User: The target is a STAS-like domain-containing protein: MSIKIVEVINSRNAMFHPDGLKLYTAIINELNNGAKKVQVDFSDIMVLTTQFLNASFGKLMMEKGMVYFYDKVDVISTDHLKTYNEKFNWVVDNIKNKDSYKPFLNMALS
The starting minibinder is: MSEEALKRAIEFLREVLKRVLELIEKKKKEGKKSKDEIIDEAFKEAKREFGLSPLGFDPDPPELKEFKPFFKNEKLVKKLKKEFEEEVEKIFKR

In silico complex, binder last:
């Protein structure tokens, strides 16, 4: 199943937190309707912010886990967004750092 | 949510977006970064200045909880998005 971001948010600017939540909701709805995998299509997106990715992919990663995200979400058409990988990795690193803080803290206290 | 709480939330969001625009203009004048980088950095910096989650890994952070009714107001959200996007384009069309 393919989700075209510009159609979900009615904009080429993937900038705002509420629009990231719209994408999150579209992904969850497709998965809840039985899709085994959801393609998220960045065609025609001109601007991308980490806050948009946090509210969409970040929320999914936080709620369902990283393994679930990579299993269920296929990202396509990002070659024209030269900073996409940097922003995606920033979101992933924030998720990992949150999870790693808890185990590290427990080890330090034992 | 009361009408007064919604009004305060809108005013707060307008102040944050106003600061984002100021930062975008400043960074454009510096002439070192792309539009995409400038916009993303401006959002990050403005959020930090307003005490919003600087790490951004909580997709539904406590500081935005009281604004949830605003996010359901499609007409108002669309208006603020359009106004902001128009101001950004003015900055980059110069």
């Amino acid at each position: 199943m393919s989700i075209k971001i510009v159609e979900v948010i009615n904009s080429r600017n993937a900038m705002f937190h509420p629009d990231g939540l719209k994408l999150y909701t579209a992904i969850i709805n497709e998965l809840n309707n039985g899709a085994k995998k959801v393609q998220v299509d960045f065609s025609d997106i001109m601007v991308l912010t980490t806050q948009f990715l946090n509210a969409s992919f970040g929320k999914l990663m936080m709620e369902k886990g990283m393994v679930y995200f990579y299993d269920k979400v296929d990202v396509i058409s990002t070659d024209h967004l030269k900073t996409y990988n940097e922003k995606f990795n920033w979101v992933v690193d924030n998720i990992k750092n949150k999870d790693s803080y808890k185990p590290f803290l427990n080890m330090a206290l034992s | 949510m009361s009408e007064e709480a919604l009004k305060r939330a809108i005013e707060f969001l307008r102040e944050v977006l106003k600061r984002v625009l100021e930062l975008i203009e400043k960074k454009k004048k510096e002439g070192k970064k792309s539009k995409d980088e400038i916009i993303d950095e401006a959002f990050k910096e403005a959020k930090r200045e307003f005490g919003l989650s600087p790490l951004g890994f909580d997709p539904d952070p406590p500081e935005l909880k009281e604004f949830k009714p605003f996010f359901k107001n499609e007409k108002l959200v669309k208006k603020l998005k359009k106004e902001f996007e128009e101001e950004v384009e003015k900055i980059f069309k110069r």
Where do they meet?

Expert: Binder helix 2 lies against target Val47 to Gln51, Thr83 and Lys87. The following loop reaches target Met62 and Asn94, while helix 4 covers target Met15, Phe16 and Pro18. All structures and outcomes here are computed, with no experiment behind them.

User: Is there any binding benefit from mutating the binder with p.Asp40Trp + p.Glu85Asn?

Expert: None; it is a large predicted liability, with no reliable binding pose. Binder Asp40 hydrogen-bonds to the side chain and backbone of target Thr50, and binder Glu85 to target Ser11. Bulky tryptophan probably cannot replace that carboxylate, though the shorter asparagine may also contribute.

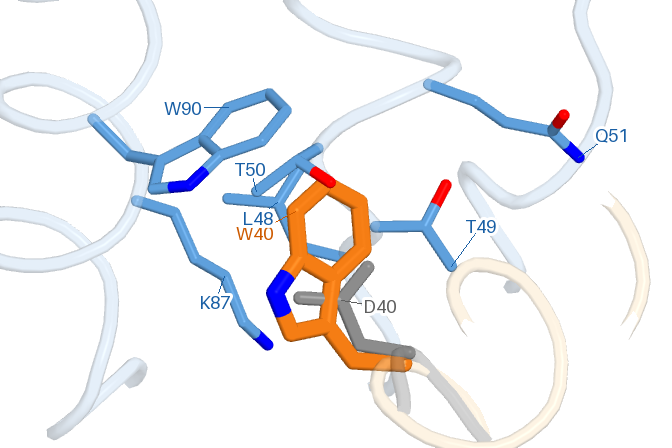
p.Asp40Trp overlaid on the earlier pose, old side chain gray and new orange, with target residues including Thr50 and Lys87 in blue. In every panel, a dashed line is a polar contact in that particular model; some don't hold up in repeat predictions, and the text doesn't count them.

User: How does p.Lys35Ile + p.Glu37Lys compare with the current lead?

Expert: Its predicted affinity falls short of the starting design's. Ile35 loses a glancing contact with target Val47, and Lys37 gives up packing on target Thr83 to merely graze Glu86. Either loss could matter.

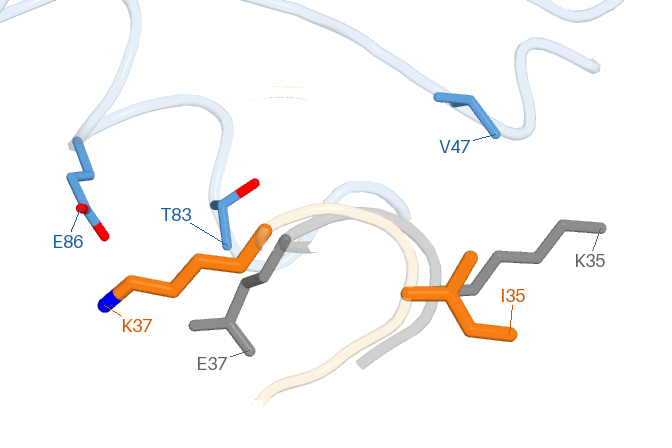
p.Lys35Ile + p.Glu37Lys near target Val47, Thr83 and Glu86.

User: Say what p.Phe43Met + p.Leu64Ser + p.Glu74Gln does to the interaction.

Expert: It loosens the modelled interaction greatly, leaving no dependable pose. In the lead, Phe43 rests against target Met15, Phe16 and Gln51, Glu74 pairs with target Lys22, and Leu64 has no stable partner. Losing the ring or the charge may be responsible.

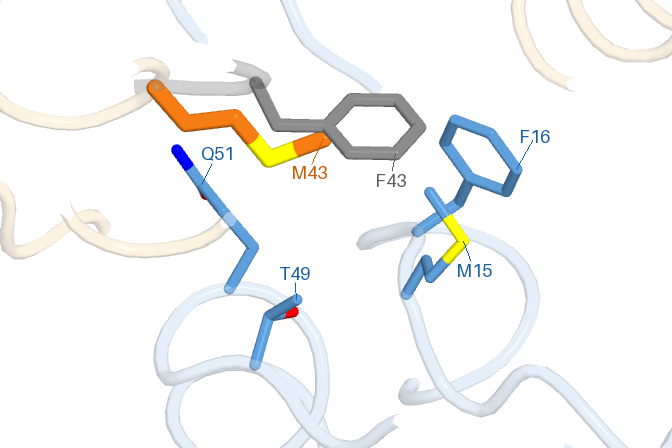
p.Phe43Met among target Met15, Phe16 and Gln51.

User: Any benefit from p.Asp36Tyr + p.Lys44Arg?

Expert: None; it is a severe predicted liability, and the binder cannot be placed confidently. The original Asp36 hydrogen-bonds to target Thr83 and the Leu48 backbone and forms a salt bridge with target Lys87, a network tyrosine seems ill suited to. Replacing binder Lys44, which lies against target Thr50 and Trp90, could add to the damage.

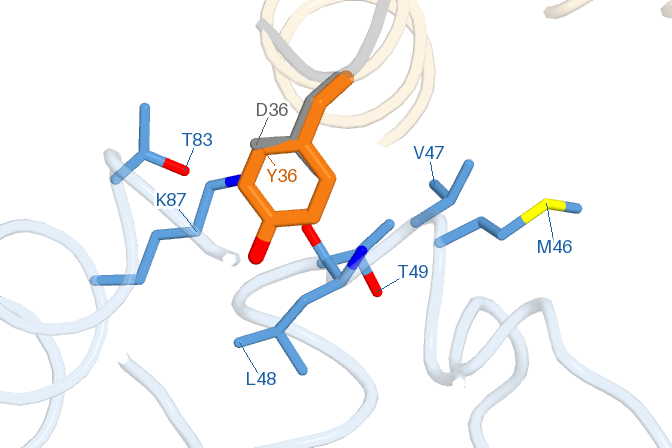
p.Asp36Tyr overlaid on the earlier pose, near target Leu48, Thr83 and Lys87.

User: How does p.Lys47Arg + p.Arg48Lys compare?

Expert: It outperforms the start in predicted affinity and becomes the current lead. Where lysine only brushes target Gln51, Arg47 hydrogen-bonds to it, plausibly through its longer reach. Binder position 48 has no lasting contact either way, and binder Phe57 gains packing against target Tyr101.

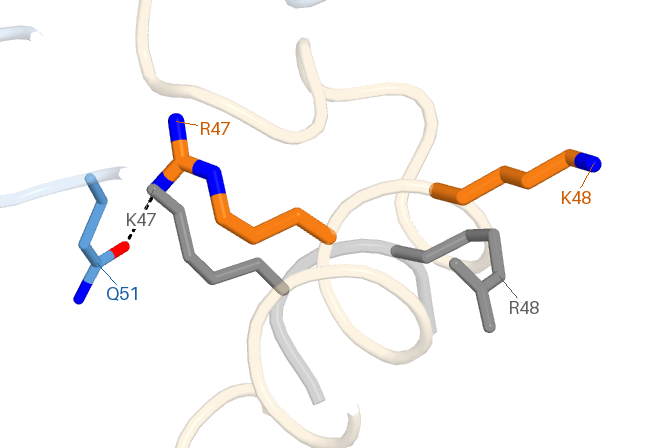
p.Lys47Arg + p.Arg48Lys with target Gln51.

User: What does p.Asp58Leu + p.Pro61Asp + p.Val88Met do?

Expert: It tightens the predicted interaction, and all three carry forward. Leu58 packs against target Lys98, whereas aspartate only skims target Asn54. Met88 reaches target Met15, which valine does not, and binder position 61 stays unengaged. The pose shifts, bringing binder Phe57 and Phe71 against target His17. Added nonpolar packing may explain the gain.

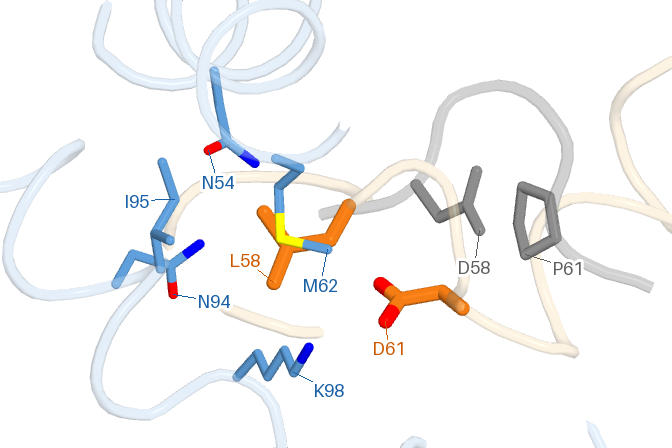
p.Asp58Leu + p.Pro61Asp near target Asn54, Met62 and Lys98.

User: Does p.Phe12Tyr + p.Gly56Arg bring any benefit?

Expert: No, it is a predicted liability. Tyr12 loses packing on target Leu105, and Arg56 loses glycine's backbone hydrogen bond to target Asn54. The pose moves and neighboring loop contacts disappear, suggesting that the loop relies on glycine's flexibility.

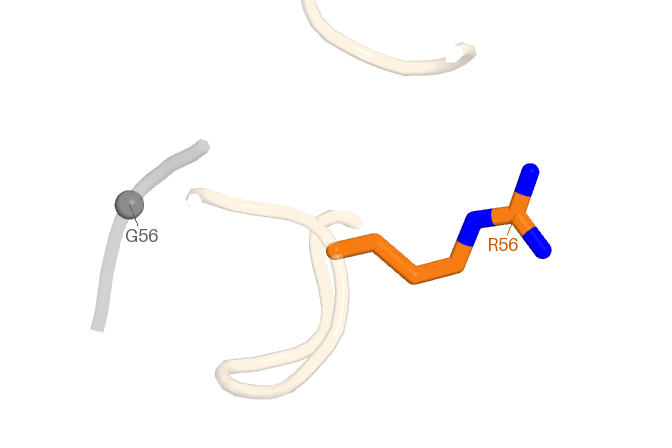
p.Gly56Arg, with the old binder overlaid on the new pose.

User: How does p.Phe43Leu + p.Ser53Asn measure up?

Expert: It falls far short of the lead in predicted affinity, with no trustworthy pose. Binder Ser53 contacts target Tyr101 in the lead, so its replacement may matter. Still, this step again removes the ring beside target Met15 and Phe16, hinting that hydrophobicity alone is insufficient there.

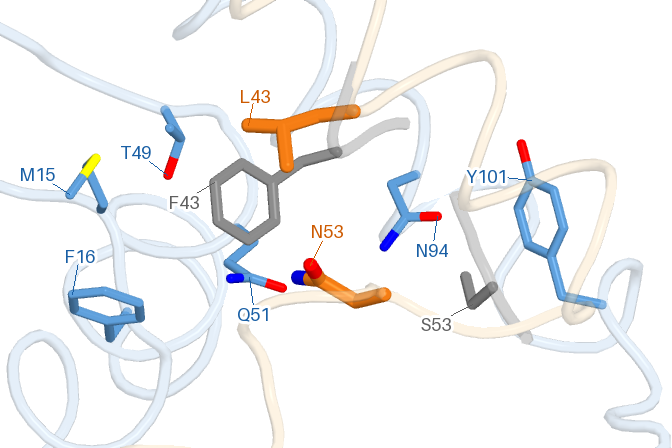
p.Phe43Leu + p.Ser53Asn overlaid on the earlier pose, near target Met15, Phe16 and Tyr101.

User: Say what p.Glu66Asp + p.Glu74Lys + p.Val77Phe does.

Expert: Nothing notable; the predicted interaction holds, and the lead is unchanged. Phe77 extends valine's contact with target Pro18 to Phe16 and Asp19. However, Asp66 loses target Leu109, and binder Glu85 loses target Phe16, perhaps cancelling the gain. Binder position 74 now lacks a steady partner with either charge.

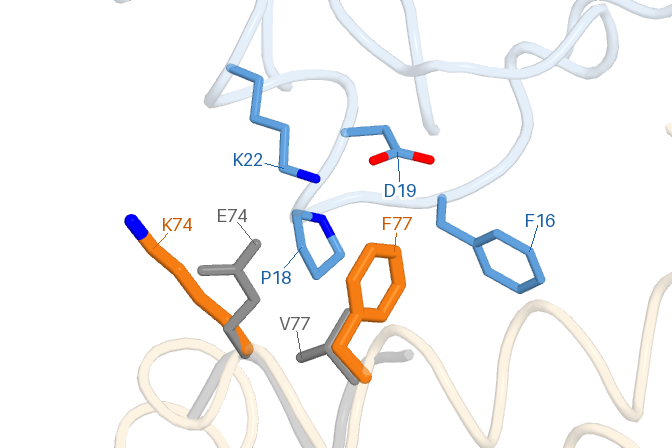
p.Glu74Lys + p.Val77Phe near target Phe16, Pro18, Asp19 and Lys22.

User: Any benefit from p.Glu63Gln + p.Lys75Glu?

Expert: Yes, a predicted benefit, making this the current lead. Gln63 drops glutamate's packing on target Pro103 and Leu105, and position 75 stays unengaged, so local contacts do not explain it. The effect may be indirect: binder Leu55 gains a backbone-to-backbone hydrogen bond with target Gln51, and binder Leu58 settles against target Asn54 and Gly58.

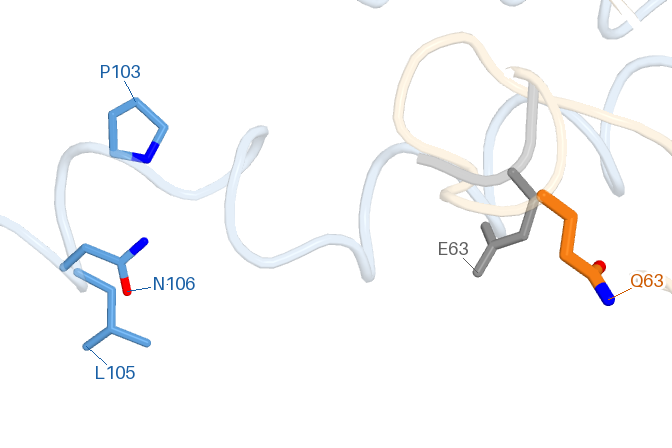
p.Glu63Gln near target Pro103, Leu105 and Asn106.

User: How does p.Leu17Glu + p.Ile39Val compare?

Expert: It outperforms the lead in predicted affinity, and both mutations are kept. Position 17 still grazes target Phe16, and the smaller Val39 still meets target Met15 and Val47, leaving the cause unclear. Binder Asp36, Arg47 and Gly56 gain contacts with target Val47, Gln51 and Asn54 respectively, while binder Asp40 loses a hydrogen bond and Glu85 loses packing.

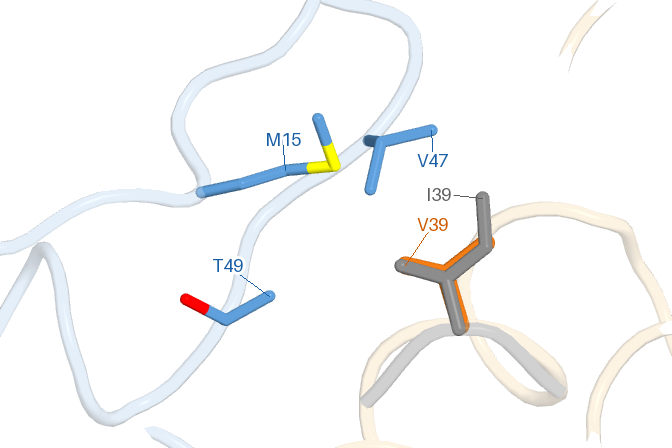
p.Ile39Val beside target Met15, Val47 and Thr49.

User: What does p.Glu37Arg + p.Phe57Leu do to the interaction?

Expert: It is predicted to loosen it. Arg37 trades packing on target Thr83 for a salt bridge with Glu86. Leu57 rests on target His17, where phenylalanine lightly touches His17, Asn54 and Ala55. Binder Leu55 loses backbone hydrogen bonds to target Thr50 and Gln51, which may outweigh the new contacts.

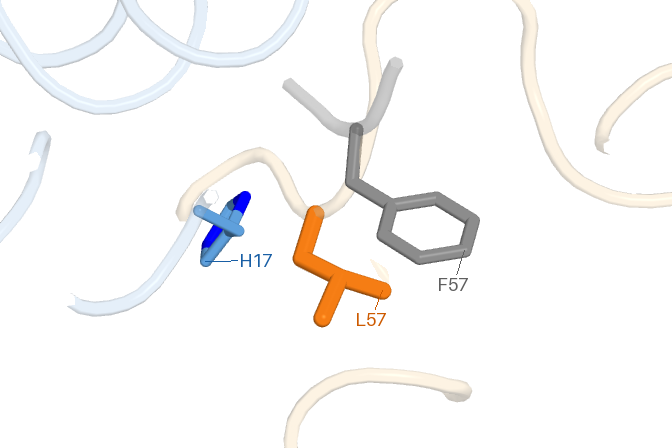
p.Phe57Leu beside target His17.

User: Is there any gain from p.Asp60Ser + p.Pro62Glu?

Expert: None; it is a large predicted liability. Ser60 loses aspartate's salt bridge to target Lys98 and its packing on target Met62, and the pose shifts. Binder position 62 has no regular contact before or after, but removing proline could slacken the backbone.

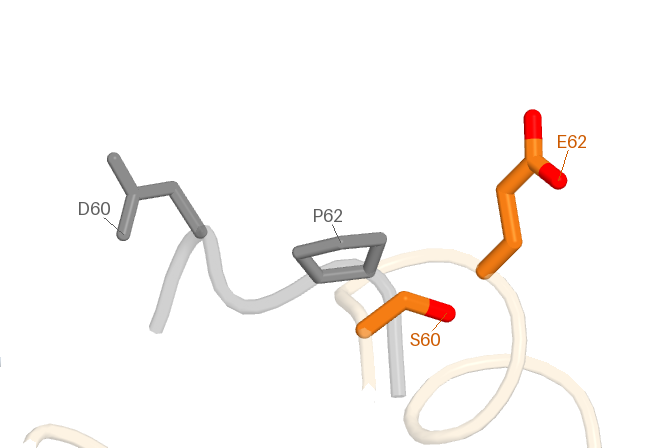
p.Asp60Ser + p.Pro62Glu, with the old binder overlaid on the new pose.

User: How does p.Glu37Trp + p.Asp60Tyr fare against the lead?

Expert: Its computed affinity falls short. Trp37 only skims target Thr83, and Tyr60 leaves target Met62 and Lys98 for Leu105, forfeiting the salt bridge. Binder Arg47 also loses its hold on target Gln51. The added bulk apparently does not compensate.

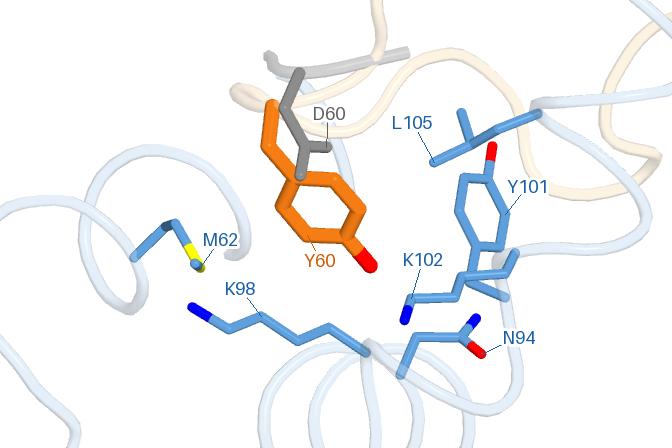
p.Asp60Tyr near target Met62, Lys98 and Leu105.

User: Say what p.Leu55Phe + p.Phe57Leu does.

Expert: It loosens the modelled interaction. Phe55 keeps target Asn54 and Asn94 and reaches Tyr101, but abandons target Trp90 and the backbone hydrogen bonds to Thr50 and Gln51. Leu57 just brushes target His17. The ring may fit leucine's niche poorly, though the two effects cannot be separated.

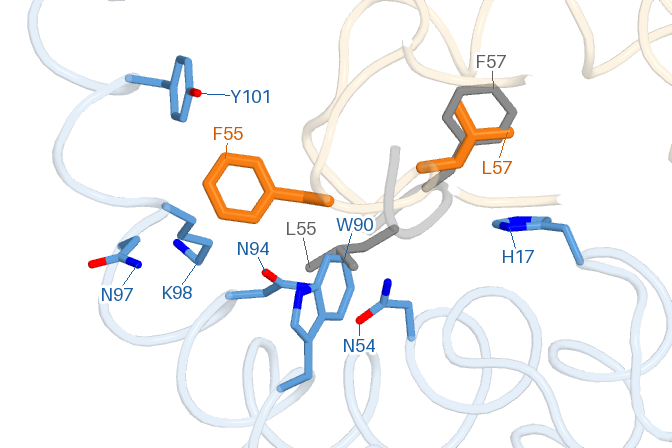
p.Leu55Phe + p.Phe57Leu near target His17, Trp90 and Tyr101, with the old binder overlaid on the new pose.

User: Any benefit from p.Phe57Leu + p.Asp60Tyr?

Expert: No, a liability is predicted. Leu57 lies against target His17, and Tyr60 retains target Met62 but loses Lys98. The missing charge pair is a plausible cause, although every step containing Leu57 also fares worse.

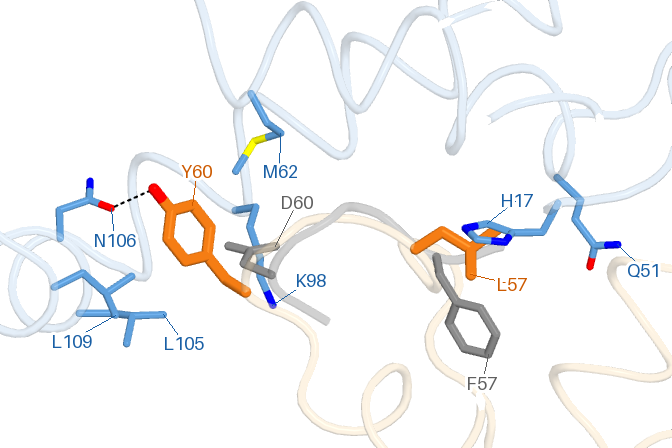
p.Phe57Leu + p.Asp60Tyr near target His17, Met62 and Lys98.

User: How does p.Asp36Glu + p.Val39Phe compare?

Expert: It falls far short of the lead in predicted affinity. Glu36 keeps target Thr83 and Lys87 but loses Val47 and the hydrogen bond to the Leu48 backbone. Phe39 keeps target Met15 and exchanges Val47 for Thr49. The pose shifts, suggesting that the larger side chains crowd this patch.

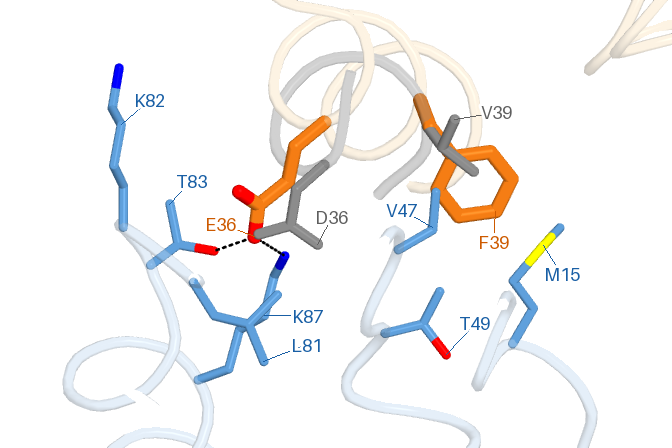
p.Asp36Glu + p.Val39Phe among target Met15, Val47, Thr83 and Lys87.

User: What does p.Asp60Trp + p.Asp61Asn do?

Expert: It loosens the predicted interaction. Trp60 preserves packing against target Met62 and Lys98 but cannot form the salt bridge, which points to charge mattering here. Binder position 61 remains unengaged, while binder Arg47 and Leu55 lose hydrogen bonds to target Gln51 and Thr50 respectively.

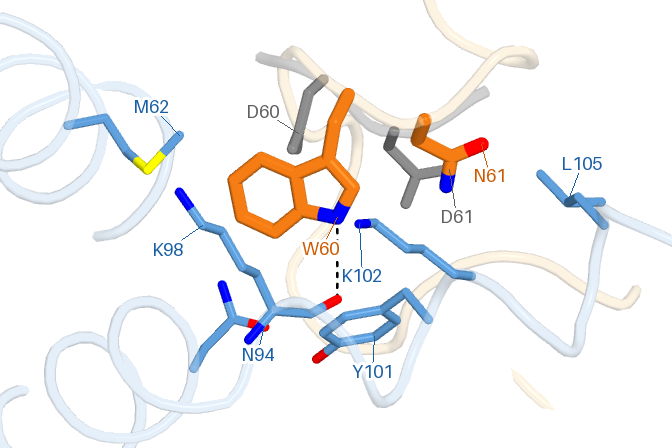
p.Asp60Trp + p.Asp61Asn near target Met62, Lys98 and Tyr101.

User: Which design is best overall?

Expert: The lead that emerges from p.Leu17Glu + p.Ile39Val, with a confidently modelled interface and far better predicted binding than the start. It also carries p.Lys47Arg + p.Arg48Lys + p.Asp58Leu + p.Pro61Asp + p.Glu63Gln + p.Lys75Glu + p.Val88Met.
Its sequence is: MSEEALKRAIEFLREVEKRVLELIEKKKKEGKKSKDEIVDEAFKEARKEFGLSPLGFLPDDPQLKEFKPFFKNEELVKKLKKEFEEEMEKIFKR

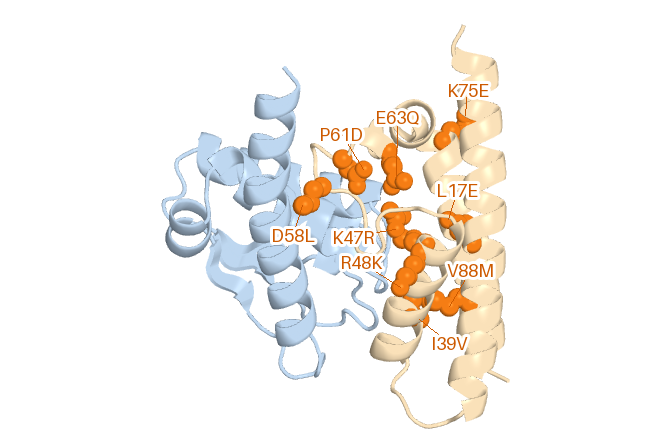
The whole final complex, target pale blue and binder pale orange, with side chains that differ from the start as orange spheres.

User: What does this target want from a binder?

Expert: Every step combines mutations, so individual preferences are inferences. On binder helix 2, the predictions favor short acidic side chains at 36 and 40 for the target backbone and Lys87, a compact aliphatic residue at 39, phenylalanine at 43 against target Met15 and Phe16, and arginine at 47 for target Gln51.

In the binder loop, they favor leucines at 55 and 58 for packing, glycine at 56 for backbone hydrogen bonding, and aspartate at 60 opposite target Lys98. On binder helix 4, Phe84 and Met88 cover target Met15, while Lys81 pairs with target Asp19.

The predictions argue against enlarging binder positions 36, 39, 40, 55 or 56, replacing Glu37, removing the rings at 43 or 57, or neutralizing Asp60.